# Minibinder designs against a DUF1795 domain-containing protein

The target was a DUF1795 domain-containing protein from Planctomycetota.

Target sequence: MPATFDNLGIRFEYPENWSVEIQEDLSATSQVVVSSPHTAFWQLSIHPPGTELEPLFDEALAALRSVYQDLDVEPTNEILEGNLIEGYTVNFFSLDLTSTCWIRGIESPEYNFLVISQAEDREFEQVHLVFEAMLASVLRNQQKIEQ

Starting binder: MKEKLAKKFKEIVEKIEEEFGSYNDEGQKERLEQLQYLLENKADDFTPIQLLVVIPQARYLFKQFKLRKEEEEEAQ

Here is the predicted structure of the unmutated complex.
């Protein structure tokens, strides 16, 4: 059975064997990190509506470049739960293993979200649908609030 | 918040050093030490978003060190 996160004005389901941690900063920006038992993690930060997504993507990419060299960055977009999801797919080597990181931005009337999902590639193949399901769960619950 | 996040990053890097020693002398340890230095001494050069992103990356690296060690032990 999935577990439920219901805090910070958002609600989503996640695997019960994954862990959840809430982080906040001085600007009142809140972040939730959901982690698998292995390498995978999914982090979501909550921003005021109207926050421009491209600067958030730039910040996230700059942070990744400070940790890893030679990122392979591709722009991506998709529609999920009727929302345009923009961002990047990032591939890189880390400790001689390949890794995939999804950077995604979502605008909504109540909040704008920055979502970063990452795993070593063997695990990514197994869990990427979980990443999408968690984001879809956030978006479905936001649509209920807006109704 | 920058001080709290920098401290958390430092704790993760120290844990990597404790459990793995100089396991990865090929560059990743040096890169983490450079980031730690920047966070401790030039934290104003990092935005809040950058700080929120680098902490999960340090935890990710810790998990990858652990995975690599386990694979090496299984290969023996």
């Amino acid at each position: 059975m999935p577990a439920t996160f219901d805090n910070l004005g958002i609600r989503f389901e996640y695997p019960e064997n994954w862990s959840v941690e809430i982080q906040e900063d001085l600007s009142a920006t809140s972040q939730v990190v959901v982690s698998s038992p292995h390498t995978a993690f999914w982090q979501l930060s909550i921003h005021p509506p109207g926050t421009e997504l491209e600067p958030l993507f730039d910040e996230a990419l700059a942070a990744l470049r400070s940790v890893y060299q030679d990122l392979d960055v591709e722009p991506t977009n998709e529609i999920l739960e009727g929302n345009l999801i923009e961002g990047y797919t990032v591939n890189f080597f880390s400790l001689d293993l390949t890794s995939t990181c999804w950077i995604r931005g979502i605008e909504s009337p109540e909040y704008n979200f920055l979502v970063i999902s990452q795993a070593e590639d063997r695990e990514f193949e197994q869990v990427h649908l979980v990443f999408e399901a968690m984001l879809a769960s956030v978006l479905r619950n936001q649509q209920k609030i807006e109704q | 918040m920058k001080e709290k996040l920098a401290k958390k990053f430092k704790e993760i890097v120290e844990k990597i050093e404790e459990e793995f020693g100089s396991y990865n002398d090929e560059g990743q340890k040096e890169r983490l030490e450079q980031l730690q230095y920047l966070l401790e001494n030039k934290a104003d050069d990092f935005t809040p978003i950058q700080l929120l992103v680098v902490i999960p990356q340090a935890r990710y690296l810790f998990k990858q060190f652990k995975l690599r060690k386990e694979e090496e032990e299984e290969a023996q």

All structures and binding outcomes were predicted computationally, and none was measured.

## Design 1: T47I/L52Y/Q64E

Binder Thr47 hydrogen-bonded to target Glu59, Leu52 touched target Thr29 and Gln31, and Gln64 hydrogen-bonded to target Ser94. The edited design was expected to be a weaker binder, so the start remained the baseline. Ile47 lost the hydrogen bond, Tyr52 reached target Leu26, and Glu64 bonded to target Ser94 and Ser99. The lost bond or added charge may have hurt.

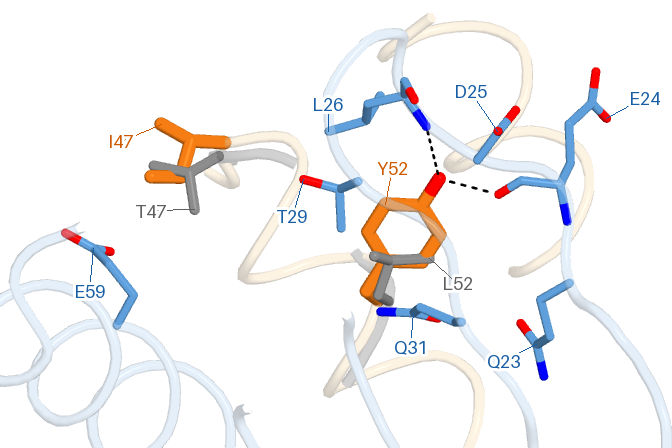
L52Y and T47I, with old side chains gray and new ones orange, near target Leu26, Gln31 and Glu59 in blue. Dashes in these pictures mark polar contacts in a single prediction; a bond that most other predictions lack is treated as absent in the text.

## Design 2: P56Q

Pro56, in binder helix 3, rested against target Phe41 and Gln43. With glutamine there, the design was expected to be a much stronger binder and became the baseline. Gln56 still touched Phe41, so its contacts hardly explained the gain. Proline lacks the backbone NH that stabilizes a helix, and replacing it probably steadied the main binding helix.

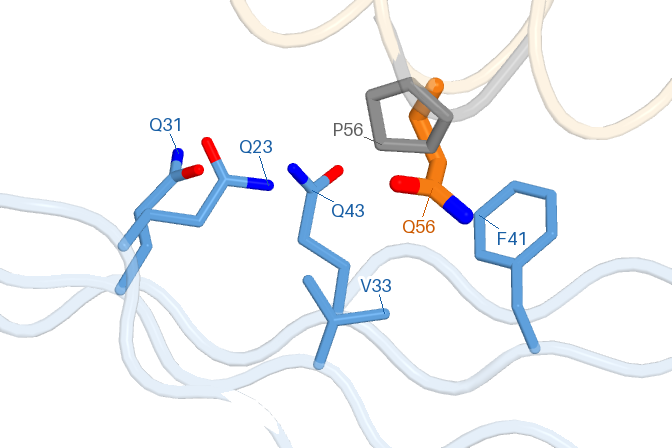
P56Q near target Gln31, Phe41 and Gln43.

## Design 3: L38V/F46E/Q64L

Binder Leu38 and Phe46 lay against target Ser66, with Leu38 also touching target Val67, while Gln64 hydrogen-bonded to target Ser94 and Glu120. A much weaker binder was expected. Val38 no longer reached Val67, Glu46 made no lasting contact, and Leu64 gave up the hydrogen bonds. Poorer hydrophobic cover of the target helix was a plausible cause, though no edit was isolated.

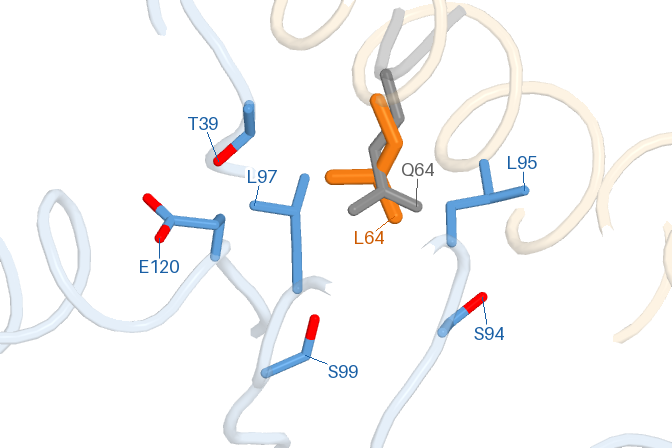
Q64L near target Ser94, Leu95, Leu97 and Glu120.

## Design 4: R59N/Y60R/Q64R

On binder helix 3, Arg59 formed a salt bridge with target Glu21, Tyr60 lay against target Thr39, Phe41, Gln118 and Ala119, and Gln64 bonded to target Ser94 and Glu120. This combination was expected to be a much weaker binder. It docked differently, with both new arginines at target His38 and Thr39, suggesting that the rearranged charges no longer suited the original site.

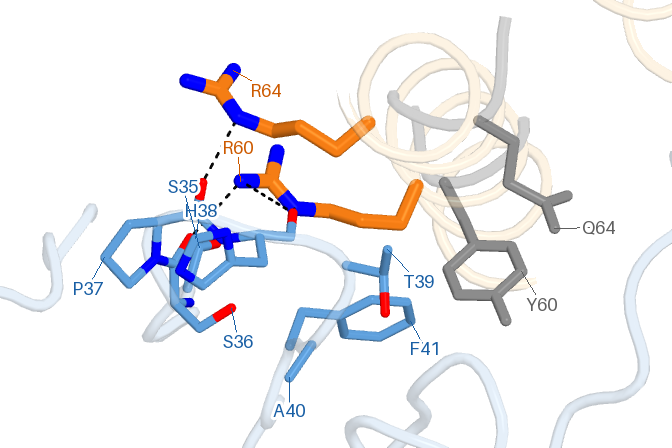
Y60R and Q64R near target Ser36, Pro37, His38 and Thr39.

## Design 5: G27S

Gly27, in binder helix 2, grazed target Leu95. The serine version was expected to be a much weaker binder. Ser27 found no stable partner, binder Asp25 came close to the like-charged target Asp96, and packing on the target helix thinned. An indirect shift may have been responsible.

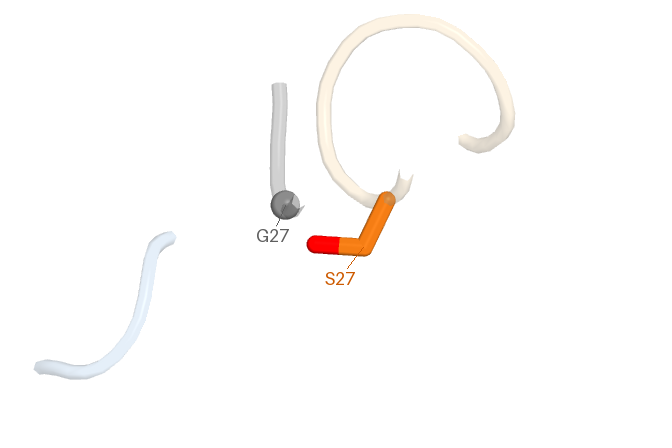
G27S, with no target residue close enough to draw.

## Design 6: F46R/L52I/Q57E

Binder Phe46 touched target Ser66, Leu52 touched target Gln31, and Gln57 sat against target Leu64 and Val67 while hydrogen-bonding to target Tyr68 and Gln118. The result was expected to be a much weaker binder. It could not be placed reliably on the target. Burying a charge at position 57 was one possible cause, and losing the Phe46 ring another.

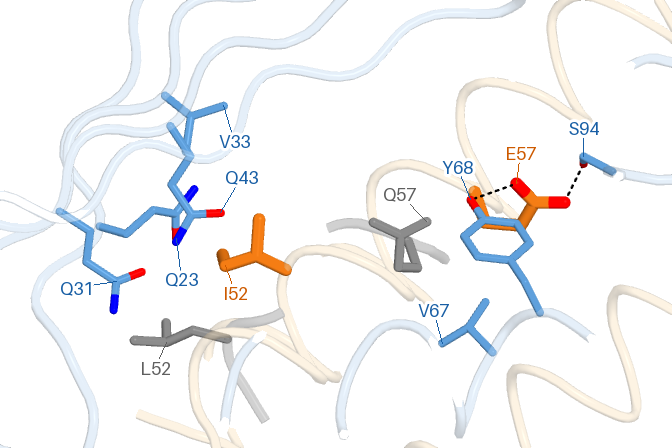
Q57E and L52I with target Gln31, Val67 and Tyr68.

## Design 7: K8Q/Q28V/E72D

Binder Lys8 and Gln28 brushed target Gln23 and Leu95, respectively, while Glu72 had no regular partner. Expected to be a stronger binder, this design became the baseline, carrying all three edits forward with P56Q. The new residues were equally peripheral, and although binder Gln34 gained contact with target Val67, the contacts offered no clear explanation.

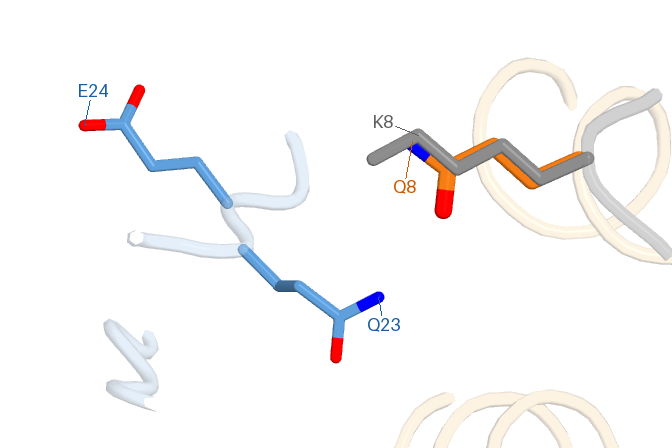
K8Q near target Gln23 and Glu24.

## Design 8: I12V/G27S/Q64M

Binder Ile12 had no steady target contact, Gly27 grazed target Leu95, and Gln64 bonded to target Ser94 and Glu120. Expected binding was about unchanged. Ser27 now touched Leu95, Met64 lay against target Leu97 and Glu120, and binder Arg68 formed a salt bridge with target Asp96, perhaps offsetting the lost hydrogen bonds.

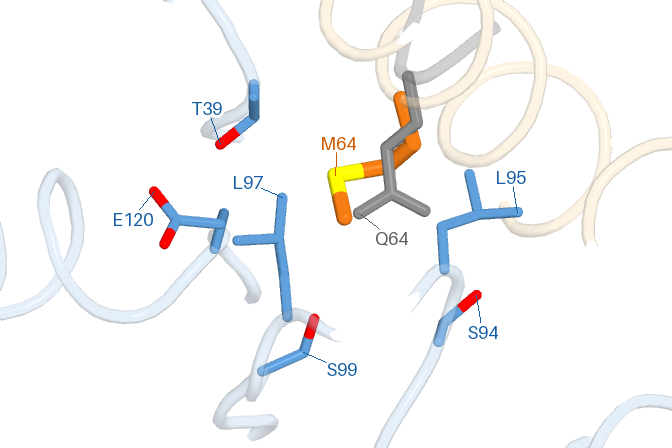
Q64M near target Ser94, Leu97 and Glu120.

## Design 9: S22G/Q64M/F65M

Binder Ser22 sat in a loop without steady target contact, while Gln64 and Phe65 both touched target Leu95. The design was expected to be a comparable binder. Met64 reached target Thr39, Leu97 and Glu120, whereas Met65 only skimmed Leu95. Gains and losses in packing may have balanced.

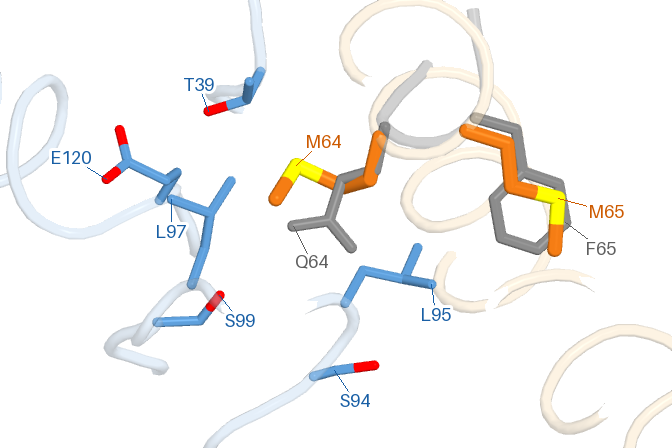
Q64M and F65M near target Thr39, Leu95 and Leu97.

## Design 10: Y60W/Q64N/F65V

Binder Tyr60 hydrogen-bonded to target Ser99 and the backbone of target Ala119 and Glu120, while Gln64 and Phe65 touched target Leu95. Neither a stronger nor a weaker binder was expected. Trp60 extended to target Phe92 and Ser94, Asn64 bonded to target Thr39, and Val65 scarcely reached Leu95. The larger ring possibly made up for lost polar contacts.

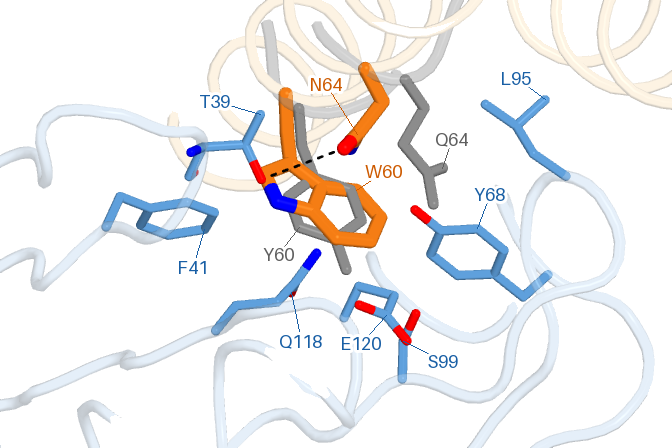
Y60W and Q64N near target Thr39, Phe41 and Ser99.

## Design 11: V54I

Val54, in binder helix 3, rested on target Ala63. Isoleucine was expected to make a weaker binder. It touched target Ala63, Ser66 and Val67 only lightly, and binder Arg31 lost its hydrogen bond to the Val67 backbone. The extra carbon probably disturbed a close fit between helices.

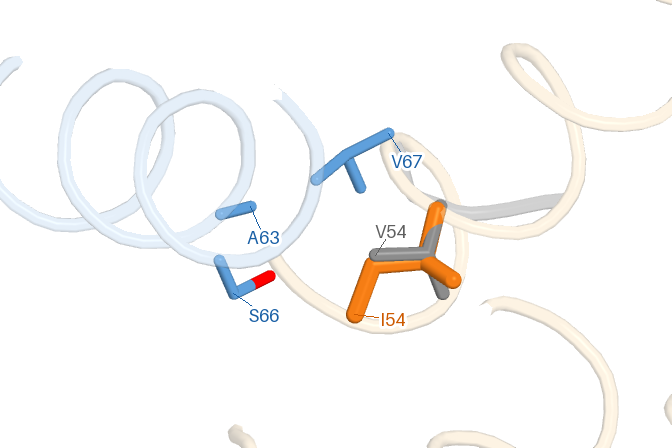
V54I near target Ala63, Ser66 and Val67.

## Design 12: G27S

Binder Gly27, now beside Val28, still grazed target Leu95. The design was expected to bind about as well as the baseline. Ser27 touched Leu95 and hydrogen-bonded to target Asp96. The contrast with design 5 suggested that serine's effect depended on the surrounding sequence.

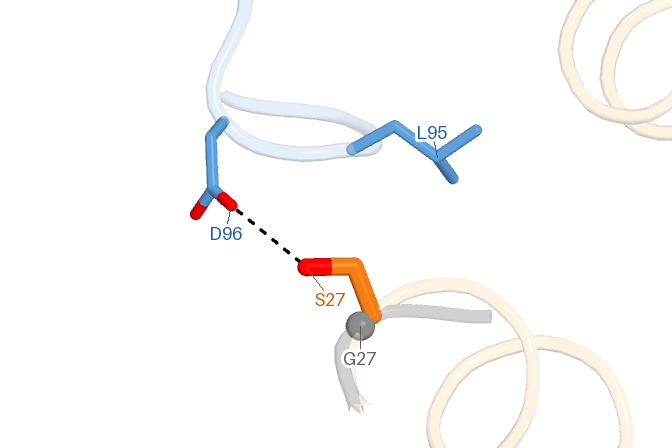
G27S near target Leu95 and Asp96.

## Design 13: Q64P

Binder Gln64 bonded to target Ser94 and Glu120 from within helix 3. A weaker binder was expected with proline. Pro64 touched target Thr39 and Glu120 without hydrogen bonds, and binder Arg68 lost its bond to the backbone of target Leu95. Since other replacements had been tolerated, helix distortion was the likely cause.

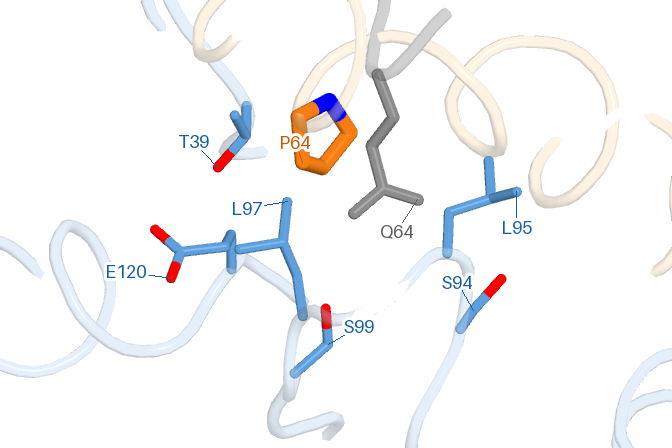
Q64P near target Thr39, Ser94 and Glu120.

## Design 14: F65Y

Binder Phe65 leaned on target Leu95. Adding a hydroxyl was expected to give a weaker binder. Tyr65 kept that contact, but neighboring Gln64 lost its hold on target Glu120. The more polar ring may have suited this hydrophobic spot less well.

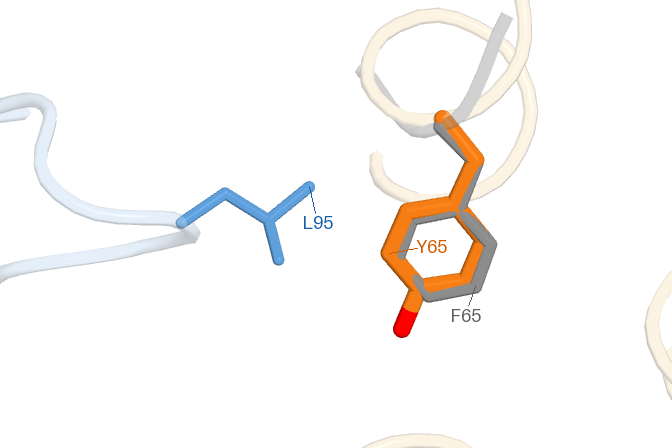
F65Y near target Leu95.

## Design 15: V28F/F46H/V53L

Binder Val28 brushed target Leu95, Phe46 touched target Ser66, and Val53 nestled among target Ala60, Ala63 and Leu64. Together, the edits were expected to yield a much weaker binder. Phe28 engaged Leu95, but His46 made no lasting contact and Leu53 lost Leu64. A poorer fit along the target helix seemed likely, though no single edit could be blamed.

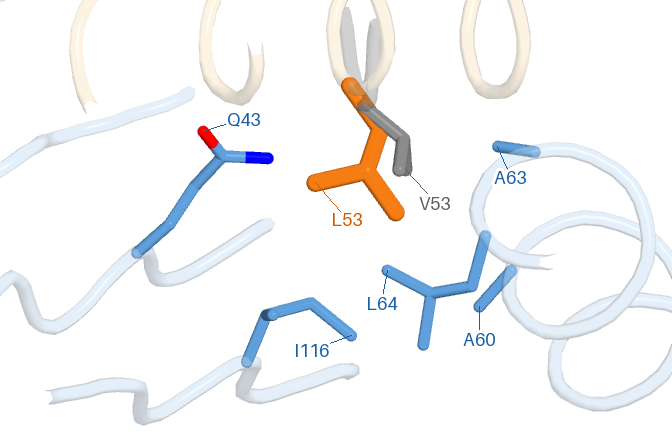
V53L near target Ala60, Ala63 and Leu64.

## Design 16: I49G

Ile49, early in binder helix 3, touched target His47 and Glu59. The glycine design was expected to be a similar binder. Gly49 hardly reached Glu59, suggesting that the isoleucine's packing had contributed little.

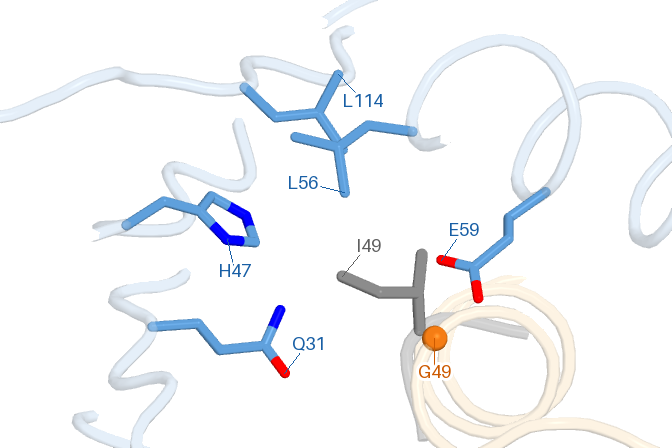
I49G near target His47, Leu56 and Glu59.

## Design 17: Q64M

Binder Gln64 touched target Leu95 and bonded to target Ser94 and Glu120. Methionine alone left expected binding essentially level. As in design 8, Met64 met target Leu97 and Glu120 while binder Arg68 paired with target Asp96, so the glutamine's hydrogen bonds appeared replaceable.

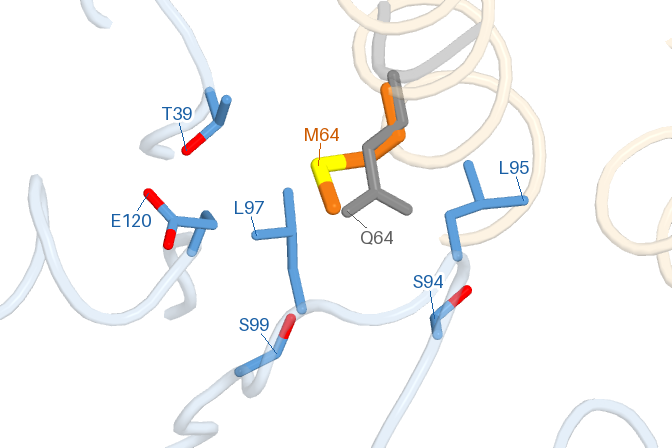
Q64M near target Leu95, Leu97 and Glu120.

## Design 18: Y60N/K63H/Q64A

Binder Tyr60 covered target Thr39, Phe41, Gln118 and Ala119, Lys63 skimmed the target loop around His38, and Gln64 bonded to target Ser94 and Glu120. An about equally strong binder was expected. Asn60 and His63 both met Thr39, while Ala64 made only glancing contact. The contacts did not explain why losing so much packing was tolerated.

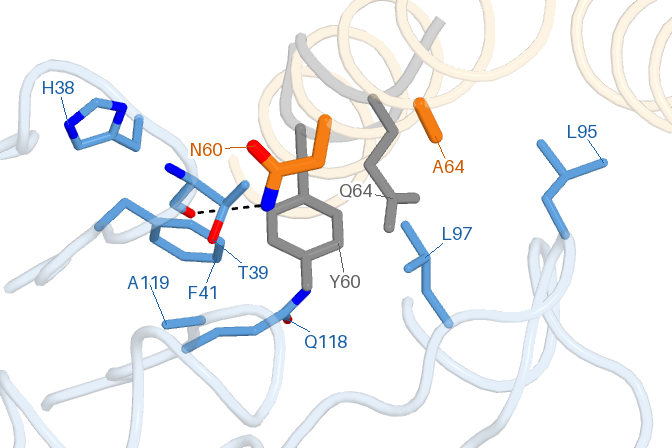
Y60N and Q64A near target Thr39, Phe41 and Leu95.

## Design 19: I49G/Q57N/F65M

Binder Ile49 touched target His47 and Glu59, Gln57 bonded to target Tyr68 and Gln118, and Phe65 touched target Leu95. This design was expected to bind much like the baseline. Gly49 and Met65 made only light contact, but Asn57 kept the hydrogen bonds, suggesting that a shorter neutral amide could serve.

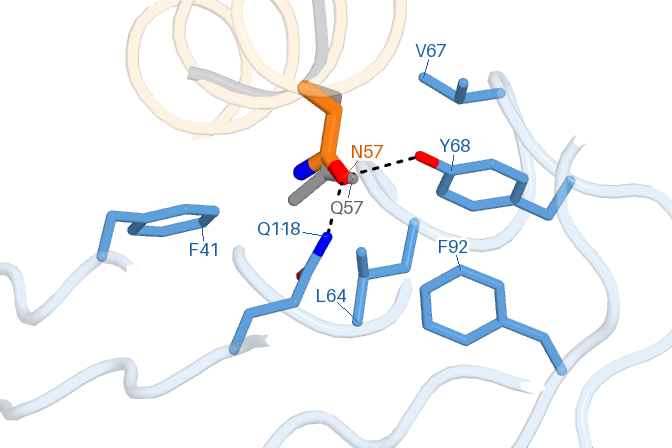
Q57N near target Val67, Tyr68 and Gln118.

## Final design: K8Q/Q28V/P56Q/E72D

Design 7 was the best overall. It was expected to be a much stronger binder than the start, with a confidently predicted interface.

Final binder: MKEKLAKQFKEIVEKIEEEFGSYNDEGVKERLEQLQYLLENKADDFTPIQLLVVIQQARYLFKQFKLRKEEDEEAQ

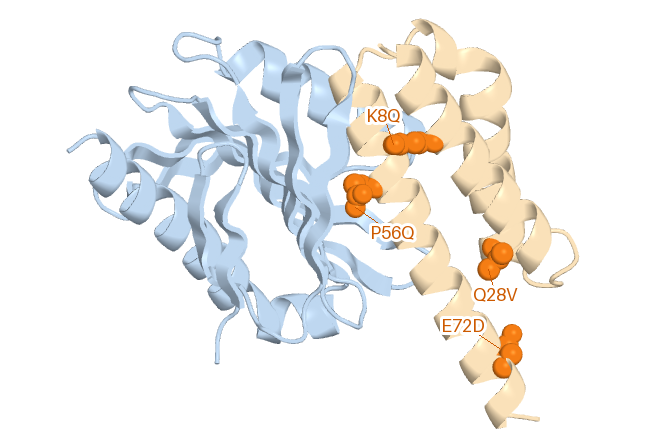
The final complex, with the target pale blue, the binder pale orange and side chains that differ from the start as orange spheres.

## What the predictions favored

Binder helix 3 carried most of the interface, and the predictions favored glutamine over proline at position 56. Compact valines at 53 and 54 suited the target helix around Ala63, and a neutral amide at 57 paired with target Tyr68 and Gln118. Hydrophobic binder Leu38 and Phe46 covered target Ser66, Arg59 paired with target Glu21, and Tyr60 lay on target Phe41, although tryptophan and asparagine were tolerated there in combinations. Binder position 49 accepted glycine, and position 64 methionine.

The predictions disfavored proline at binder position 64, isoleucine at 54 and tyrosine at 65, while serine at 27 was at best neutral. Every design that replaced Phe46 or altered the charge at 57, 59 or 60 was expected to be a much weaker binder, so those edits looked best avoided, though none was tested alone.